The site on this galectin is built mostly of strands, with greasy side chains lying among acidic ones. A binder has to cover the nonpolar patches without leaving nearby charges stranded, and here a 75-residue minibinder meets that surface with its first and third helices. Every structure and effect described below is computed, not measured.

Target sequence: MKITLNGKIGEHLVTFESDLGHGAAHWQDNKPLSNTSYHIELEINDFFEWGKNITLAEKHNCSINLIDNHIVFNAKVISCEEQGLLVLSLGKDIIFIEASHSCDIGSYVSFFTTPDNVMLHPIEL

Starting binder: NERKRRFSLGRLFMREATIVLRRRRAEGNVDEEEIYEILQEALEEVAREEGATPSQRRMLEKIKGEAFDFFLANQ

Each round makes one or more swaps in the binder and compares the result with the parent, the best design up to that point.

Round 1 is Arg6Ile, in helix 1, where the arginine forms a salt bridge with the target's Glu81. The variant is predicted to engage the target less strongly than the parent does. Isoleucine only grazes the target's Leu85, so a polar link to Glu81 seems to have been given up for very little packing.

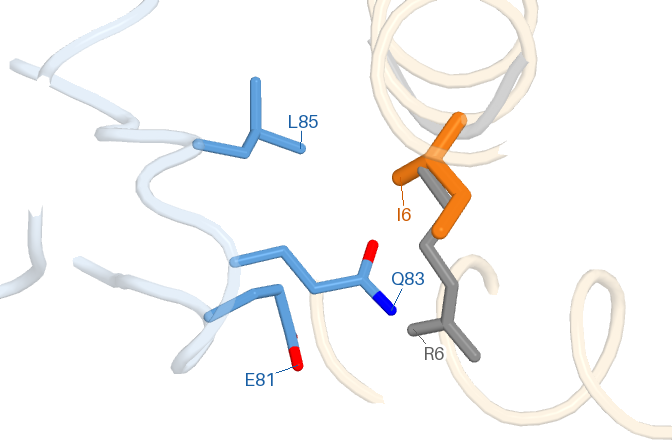
Arg6Ile beside the target's Glu81, Gln83 and Leu85, with the old side chain gray, the new one orange and target residues blue. Only one of the repeated predictions is pictured each time, with dashes for its possible hydrogen bonds; the description keeps to bonds found in a majority of the models.

Round 2 pairs Phe7Ile/Lys62Asn. Phe7, in helix 1, rests on the target's Leu85, Phe96, Ile97 and Glu98, while Lys62, in helix 3, hydrogen-bonds to the backbone of its Cys80. With both swaps, modelled binding is weakened. Ile7 keeps only Leu85 and Glu98, and Asn62 loses the hydrogen bond. Both side chains are shorter, and either could be responsible.

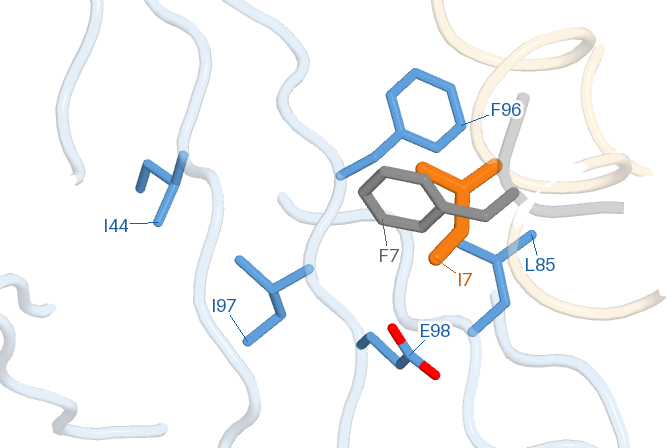
Phe7Ile with the target's Leu85, Phe96, Ile97 and Glu98.

Round 3 tries Phe70His, in helix 3, where the ring lies against the target's Ile78, Ser89, Lys92, Asp93 and Ile94. The computed complex appears more stable than the parent's. Histidine still packs against Ser89, Lys92 and Ile94, and adds hydrogen bonds to Ser89 and the Lys92 backbone. A ring with polar nitrogens probably suits this partly polar patch better than a plain hydrocarbon. His70 is carried forward.

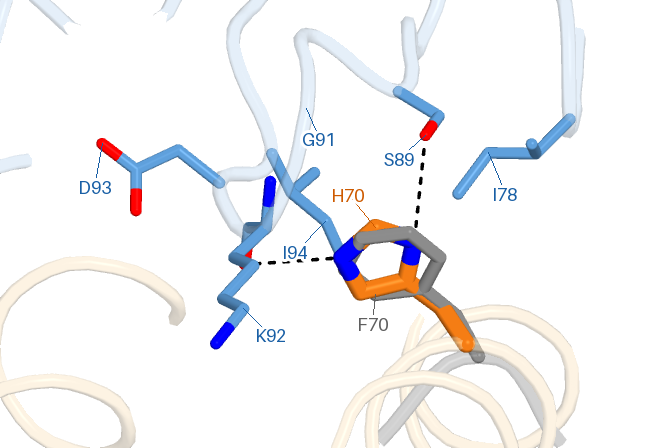
Phe70His among the target's Ile78, Ser89, Lys92, Asp93 and Ile94.

Round 4 makes Phe7Tyr, returning to the ring over the target's Leu85, Phe96, Ile97 and Glu98. The predicted effect on binding is favorable. Tyrosine keeps all of that packing except Ile97 and hydrogen-bonds to the backbone of the target's Ile44. The added hydroxyl likely anchors a ring that already fits. Tyr7 joins His70 in the parent.

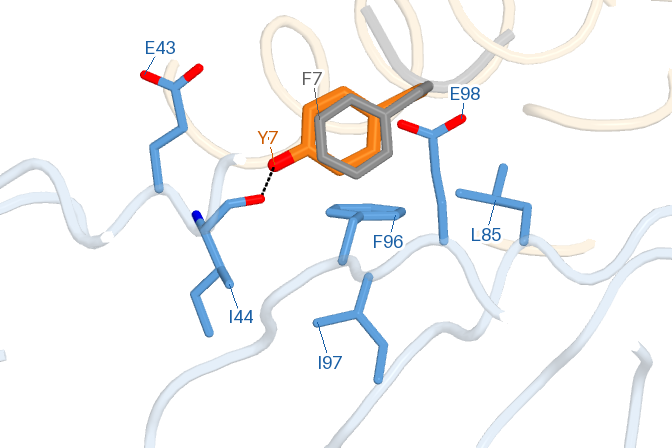
Phe7Tyr with the target's Ile44, Leu85, Phe96 and Glu98.

Round 5 is Glu66Trp, at a helix 3 position that leans on the target's Ile78. This variant is expected to engage the target far less strongly than the parent. The indole touches the target's Ile78, Ser79 and Ile105, so the contacts do not explain the drop, though its bulk may be hard to accommodate.

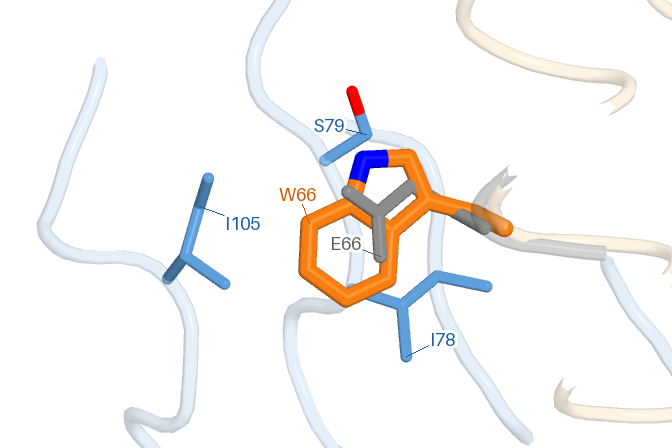
Glu66Trp near the target's Ile78, Ser79 and Ile105.

Round 6, Ala67Gly, removes a helix 3 methyl group that just brushes the target's Ile94. Predicted binding is sharply weakened. No reliable pose emerges, so there are no new contacts to read. Glycine favors helices much less than alanine does, and the cost may lie in the binder's own structure.

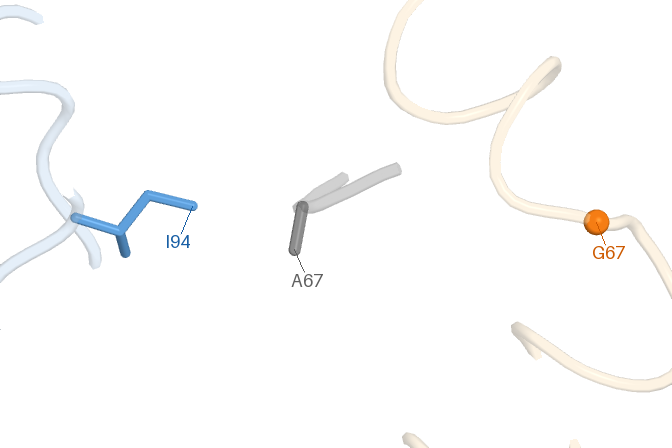
Ala67Gly, laid onto the parent's pose, beside the target's Ile94.

Round 7 tests Glu66Asp, shortening the side chain that rests on the target's Ile78. The modelled complex appears less stable than the parent's. Aspartate shifts to the target's Ser79, making a hydrogen bond there but leaving Ile78. The new bond apparently does not make up for the shorter reach, or perhaps for aspartate's poorer fit to a helix.

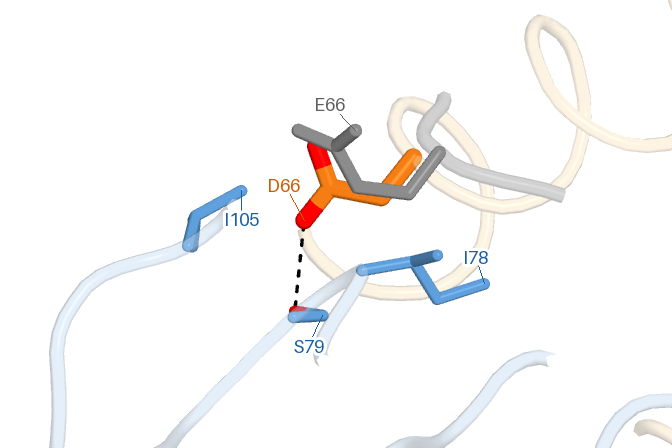
Glu66Asp near the target's Ile78, Ser79 and Ile105.

Round 8 is Arg6His, again replacing the salt bridge to the target's Glu81. The computed effect on binding is neutral. Histidine packs against Glu81 and hydrogen-bonds to it. Set beside the isoleucine result, this suggests that a polar partner for Glu81 is enough, without a full positive charge. The parent keeps Arg6.

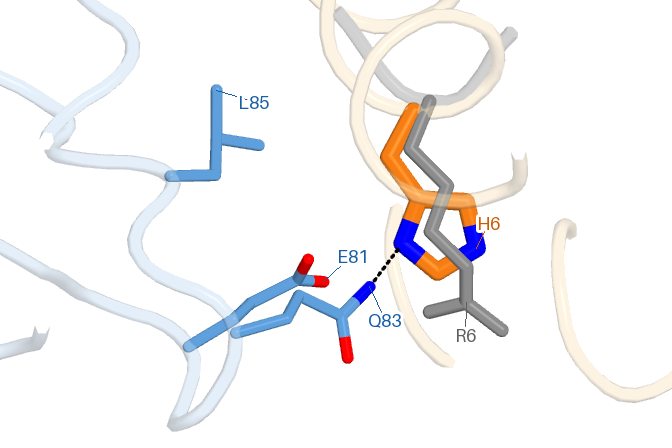
Arg6His with the target's Glu81, Gln83 and Leu85.

Round 9 makes Arg22Trp, in helix 1, where the arginine pairs with the target's Asp93 and touches its Leu125. The variant is predicted to engage the target about as strongly as the parent. Tryptophan gives up the salt bridge and spreads over the target's Met1, His39, Ile123 and Leu125. Wider packing plausibly offsets the lost charge pair, and Arg22 stays.

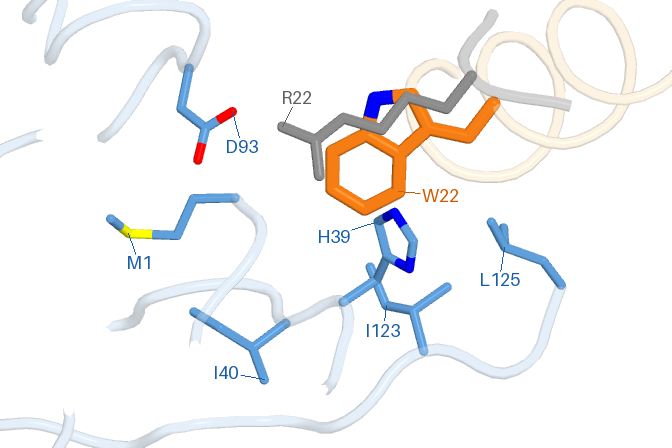
Arg22Trp among the target's Met1, His39, Asp93, Ile123 and Leu125.

Round 10 is Ile19Pro, at a helix 1 residue that sits against the target's Ile123. Modelled binding is greatly weakened. Proline still touches Ile123, but the binder's Arg11 stops packing on the target's Glu41, and its Arg23 loses a hydrogen bond to the target's Glu124 backbone. Proline lacks the amide hydrogen a helix needs, so a distortion reaching both ways along helix 1 is a likely cause.

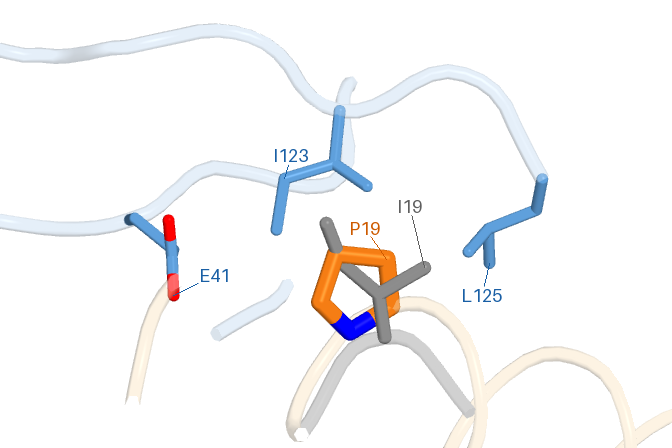
Ile19Pro beside the target's Glu41, Ile123 and Leu125.

Round 11 tries Arg11Ala. This helix 1 arginine lies along the target's Glu41 and Glu43, with a salt bridge to Glu41. The computed complex appears far less stable than the parent's. The variant cannot be placed on the target with confidence. Alanine has neither the length nor the charge to meet these acids, which suggests that Arg11 is an anchor.

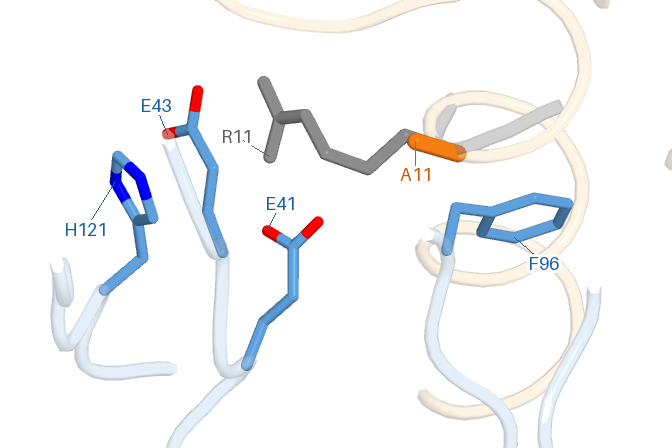
Arg11Ala, laid onto the parent's pose, with the target's Glu41, Glu43, Phe96 and His121.

Round 12 combines Glu66Pro/Phe71Tyr in helix 3, where the old residues touch the target's Ile78 and Ile94, respectively. The predicted effect on binding is neutral. Pro66 contacts Ile78 and Ser79, Tyr71 stays on Ile94, and the binder's Lys4 gains a salt bridge to the target's Glu98. Tolerance of a helical proline is surprising, and one change could be masking another. Neither is kept.

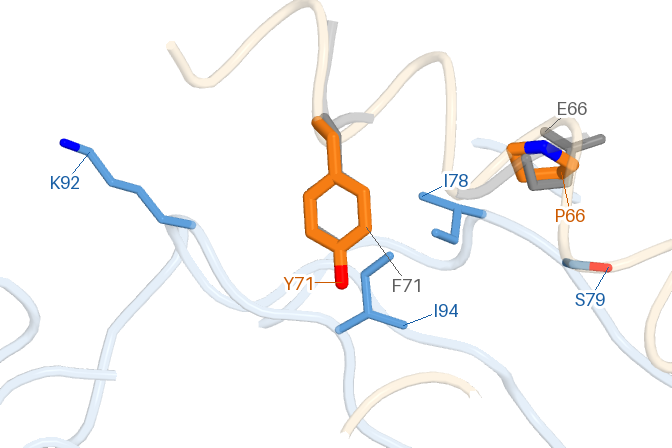
Glu66Pro/Phe71Tyr with the target's Ile78, Ser79, Lys92 and Ile94.

Round 13 is Lys62Met, replacing the amine that bonds to the backbone of the target's Cys80. The variant is expected to engage the target less strongly than the parent. Methionine only skims the target's Ser79, Cys80 and Glu81. Its length is similar to lysine's, so the missing charged donor is the likely cause, consistent with the loss of that same bond in round 2.

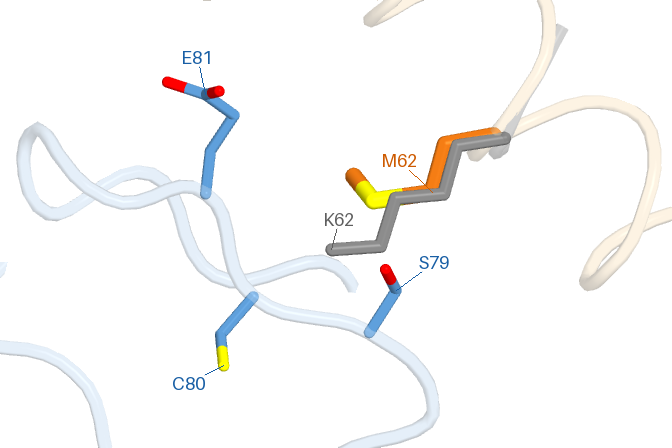
Lys62Met beside the target's Ser79, Cys80 and Glu81.

Round 14 makes Tyr7Trp. The tyrosine covers the target's Leu85, Phe96 and Glu98 and bonds to its Ile44 backbone. Predicted binding is much weakened. Tryptophan keeps the packing and adds the target's Glu43, but the Ile44 bond is gone, and the binder's Arg11 trades packing on the target's Glu41 for Phe96. The broader ring may both miss the hydrogen bond and crowd that arginine.

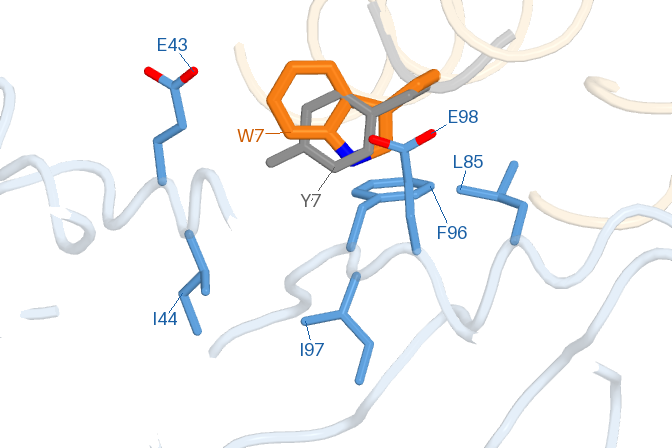
Tyr7Trp with the target's Glu43, Ile44, Leu85, Phe96 and Glu98.

Round 15 pairs Arg3Met/Lys4Arg at the start of helix 1. Arg3 touches the target's Phe47, bonds to its Gln83 backbone and forms a salt bridge with its Glu98, which Lys4 hardly reaches. The modelled complex appears more stable than the parent's. Met3 nestles against the target's Phe47, Gln83, Gly84, Leu85 and Glu98, while Arg4 takes over the salt bridge and hydrogen-bonds to the target's Asn45. Dividing packing and charge between two residues may be what helps, though neither swap is tested alone. Both are carried forward.

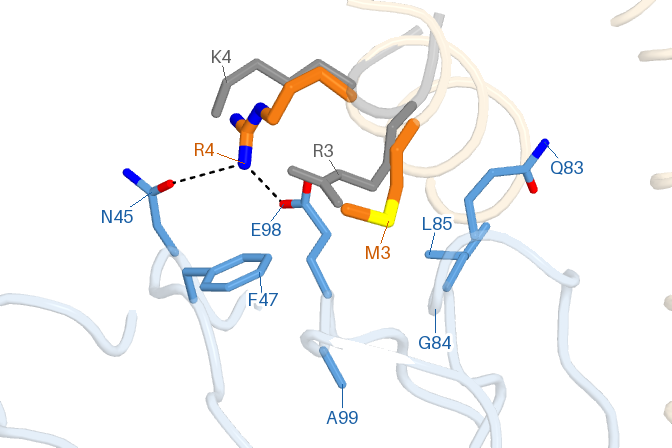
Arg3Met/Lys4Arg among the target's Asn45, Phe47, Gln83, Leu85 and Glu98.

Round 16 is Met59Arg, in helix 3, where methionine lies against the target's Glu81. The computed effect on binding is strongly unfavorable. Arginine does form a salt bridge with Glu81, but the binder's Met3 loses the target's Phe47 and Gly84, and its Arg4 loses the bridge to Glu98. The binder's Arg6 already pairs with Glu81 in the parent, so a second arginine may unsettle helix 1.

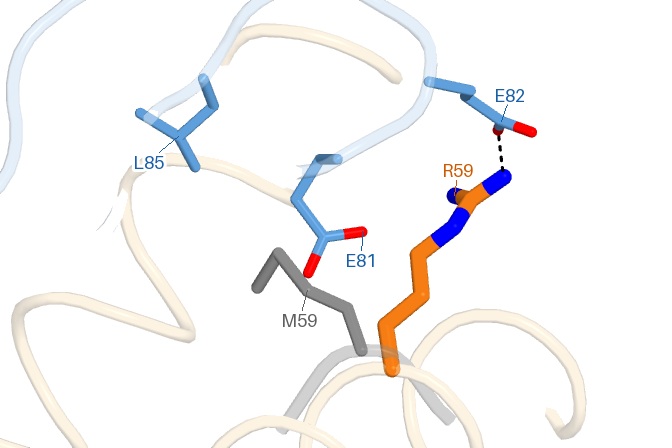
Met59Arg near the target's Glu81, Glu82 and Leu85.

Round 17 tries Tyr7Arg, replacing the ring that spans the target's Leu85, Phe96 and Glu98 and bonds to its Ile44 backbone. The variant is predicted to engage the target about as strongly as the parent. Arginine reproduces all those contacts, adding a hydrogen bond to the target's Asn45 and a salt bridge to Glu98, though the binder's Met3 slips off the target's Phe47. Packing combined with a donor that reaches Ile44 seems to matter more than aromaticity. Tyr7 stays.

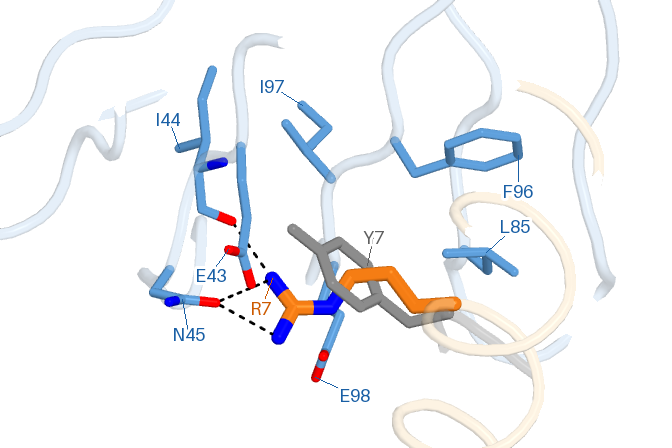
Tyr7Arg with the target's Ile44, Asn45, Leu85, Phe96 and Glu98.

Round 18 combines Arg11Lys/Ile19Leu. In this parent, Arg11 forms salt bridges with the target's Glu41 and Glu43, and Ile19 rests on its Ile123. Modelled binding is severely weakened. Lys11 holds Glu43 and touches the target's Phe96 but lets go of Glu41, while Leu19 scarcely meets Ile123. The binder's Met3 also loses some packing. A single amine may be unable to span both acids as arginine does, but the two swaps cannot be separated.

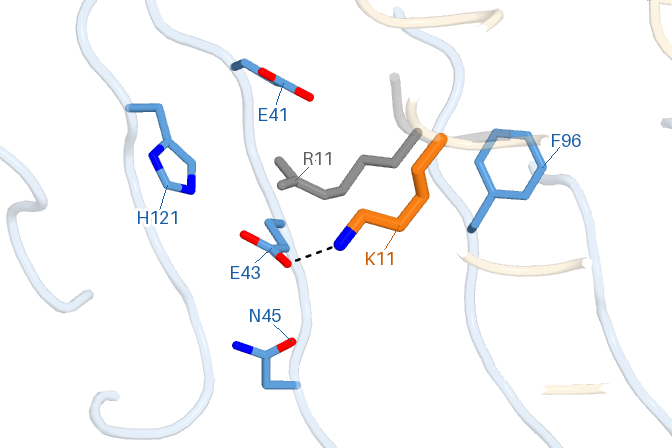
Arg11Lys with the target's Glu41, Glu43 and Phe96.

Round 19 is Met14Thr/His70Trp. Met14, in helix 1, covers the target's Ile94 and Phe96, while His70 packs on its Ser89, Lys92 and Ile94 and hydrogen-bonds to the first two. The computed complex appears less stable than the parent's. Thr14 keeps both neighbors with a smaller side chain. Trp70 adds the target's Ile78 and Asp93 and still bonds to Ser89, but not to the Lys92 backbone. Thinner packing at 14 or the lost bond at 70 could each account for the decline.

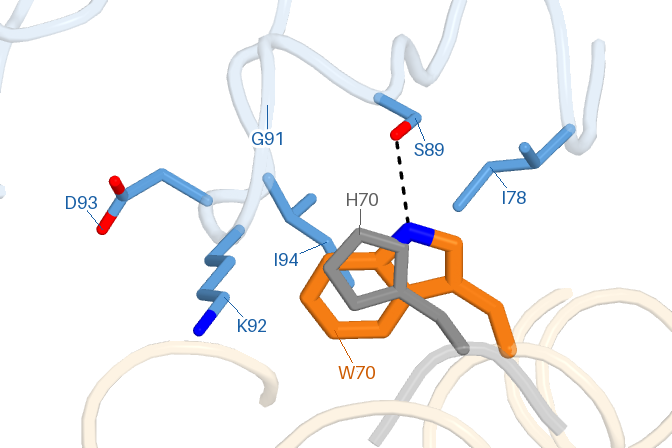
His70Trp among the target's Ile78, Ser89, Lys92, Asp93 and Ile94.

The best design overall is the one from round 15, carrying Arg3Met/Lys4Arg/Phe7Tyr/Phe70His. It is predicted to bind far better than the starting design, and its interface is modelled with confidence.

Final binder: NEMRRRYSLGRLFMREATIVLRRRRAEGNVDEEEIYEILQEALEEVAREEGATPSQRRMLEKIKGEAFDHFLANQ

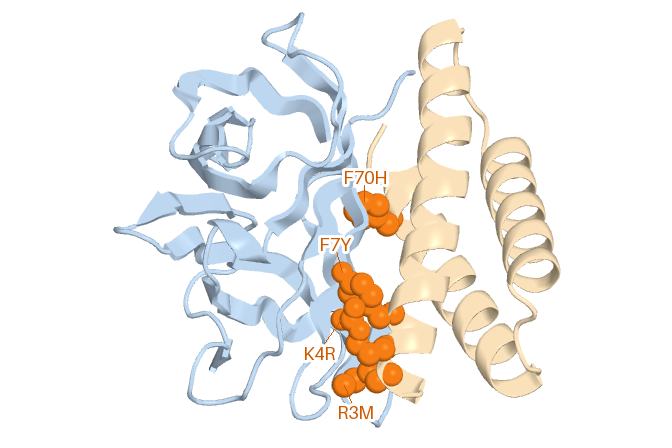
The whole final complex, with the target pale blue, the binder pale orange and the side chains that differ from the start as orange spheres.

The predictions favor a binder that covers the target's nonpolar Leu85, Ile94 and Phe96, as the binder's Tyr7, Met14, Ile63 and Phe71 do together, and makes well-placed polar contacts around them. Binder position 7 does best with a side chain that both packs and donates a hydrogen bond to the target's Ile44 backbone, either tyrosine or arginine. Position 70 favors histidine, which bonds to the target's Ser89 and Lys92 backbone.

On the acidic side, the predictions favor arginine at binder position 11 for the target's Glu41 and Glu43, arginine or histidine at 6 for its Glu81, and lysine at 62 for its Cys80 backbone. Met3 and Arg4 are favored as a pair around the target's Phe47 and Glu98. Position 22 accepts either a salt bridge or broad aromatic packing.

They argue against tryptophan at binder positions 7 and 66, aspartate at 66, proline at 19, glycine at 67, arginine at 59, and the nonpolar replacements tried at 6, 11 and 62. An extra contact or salt bridge is not in itself expected to help, particularly if it comes at the expense of those already in place.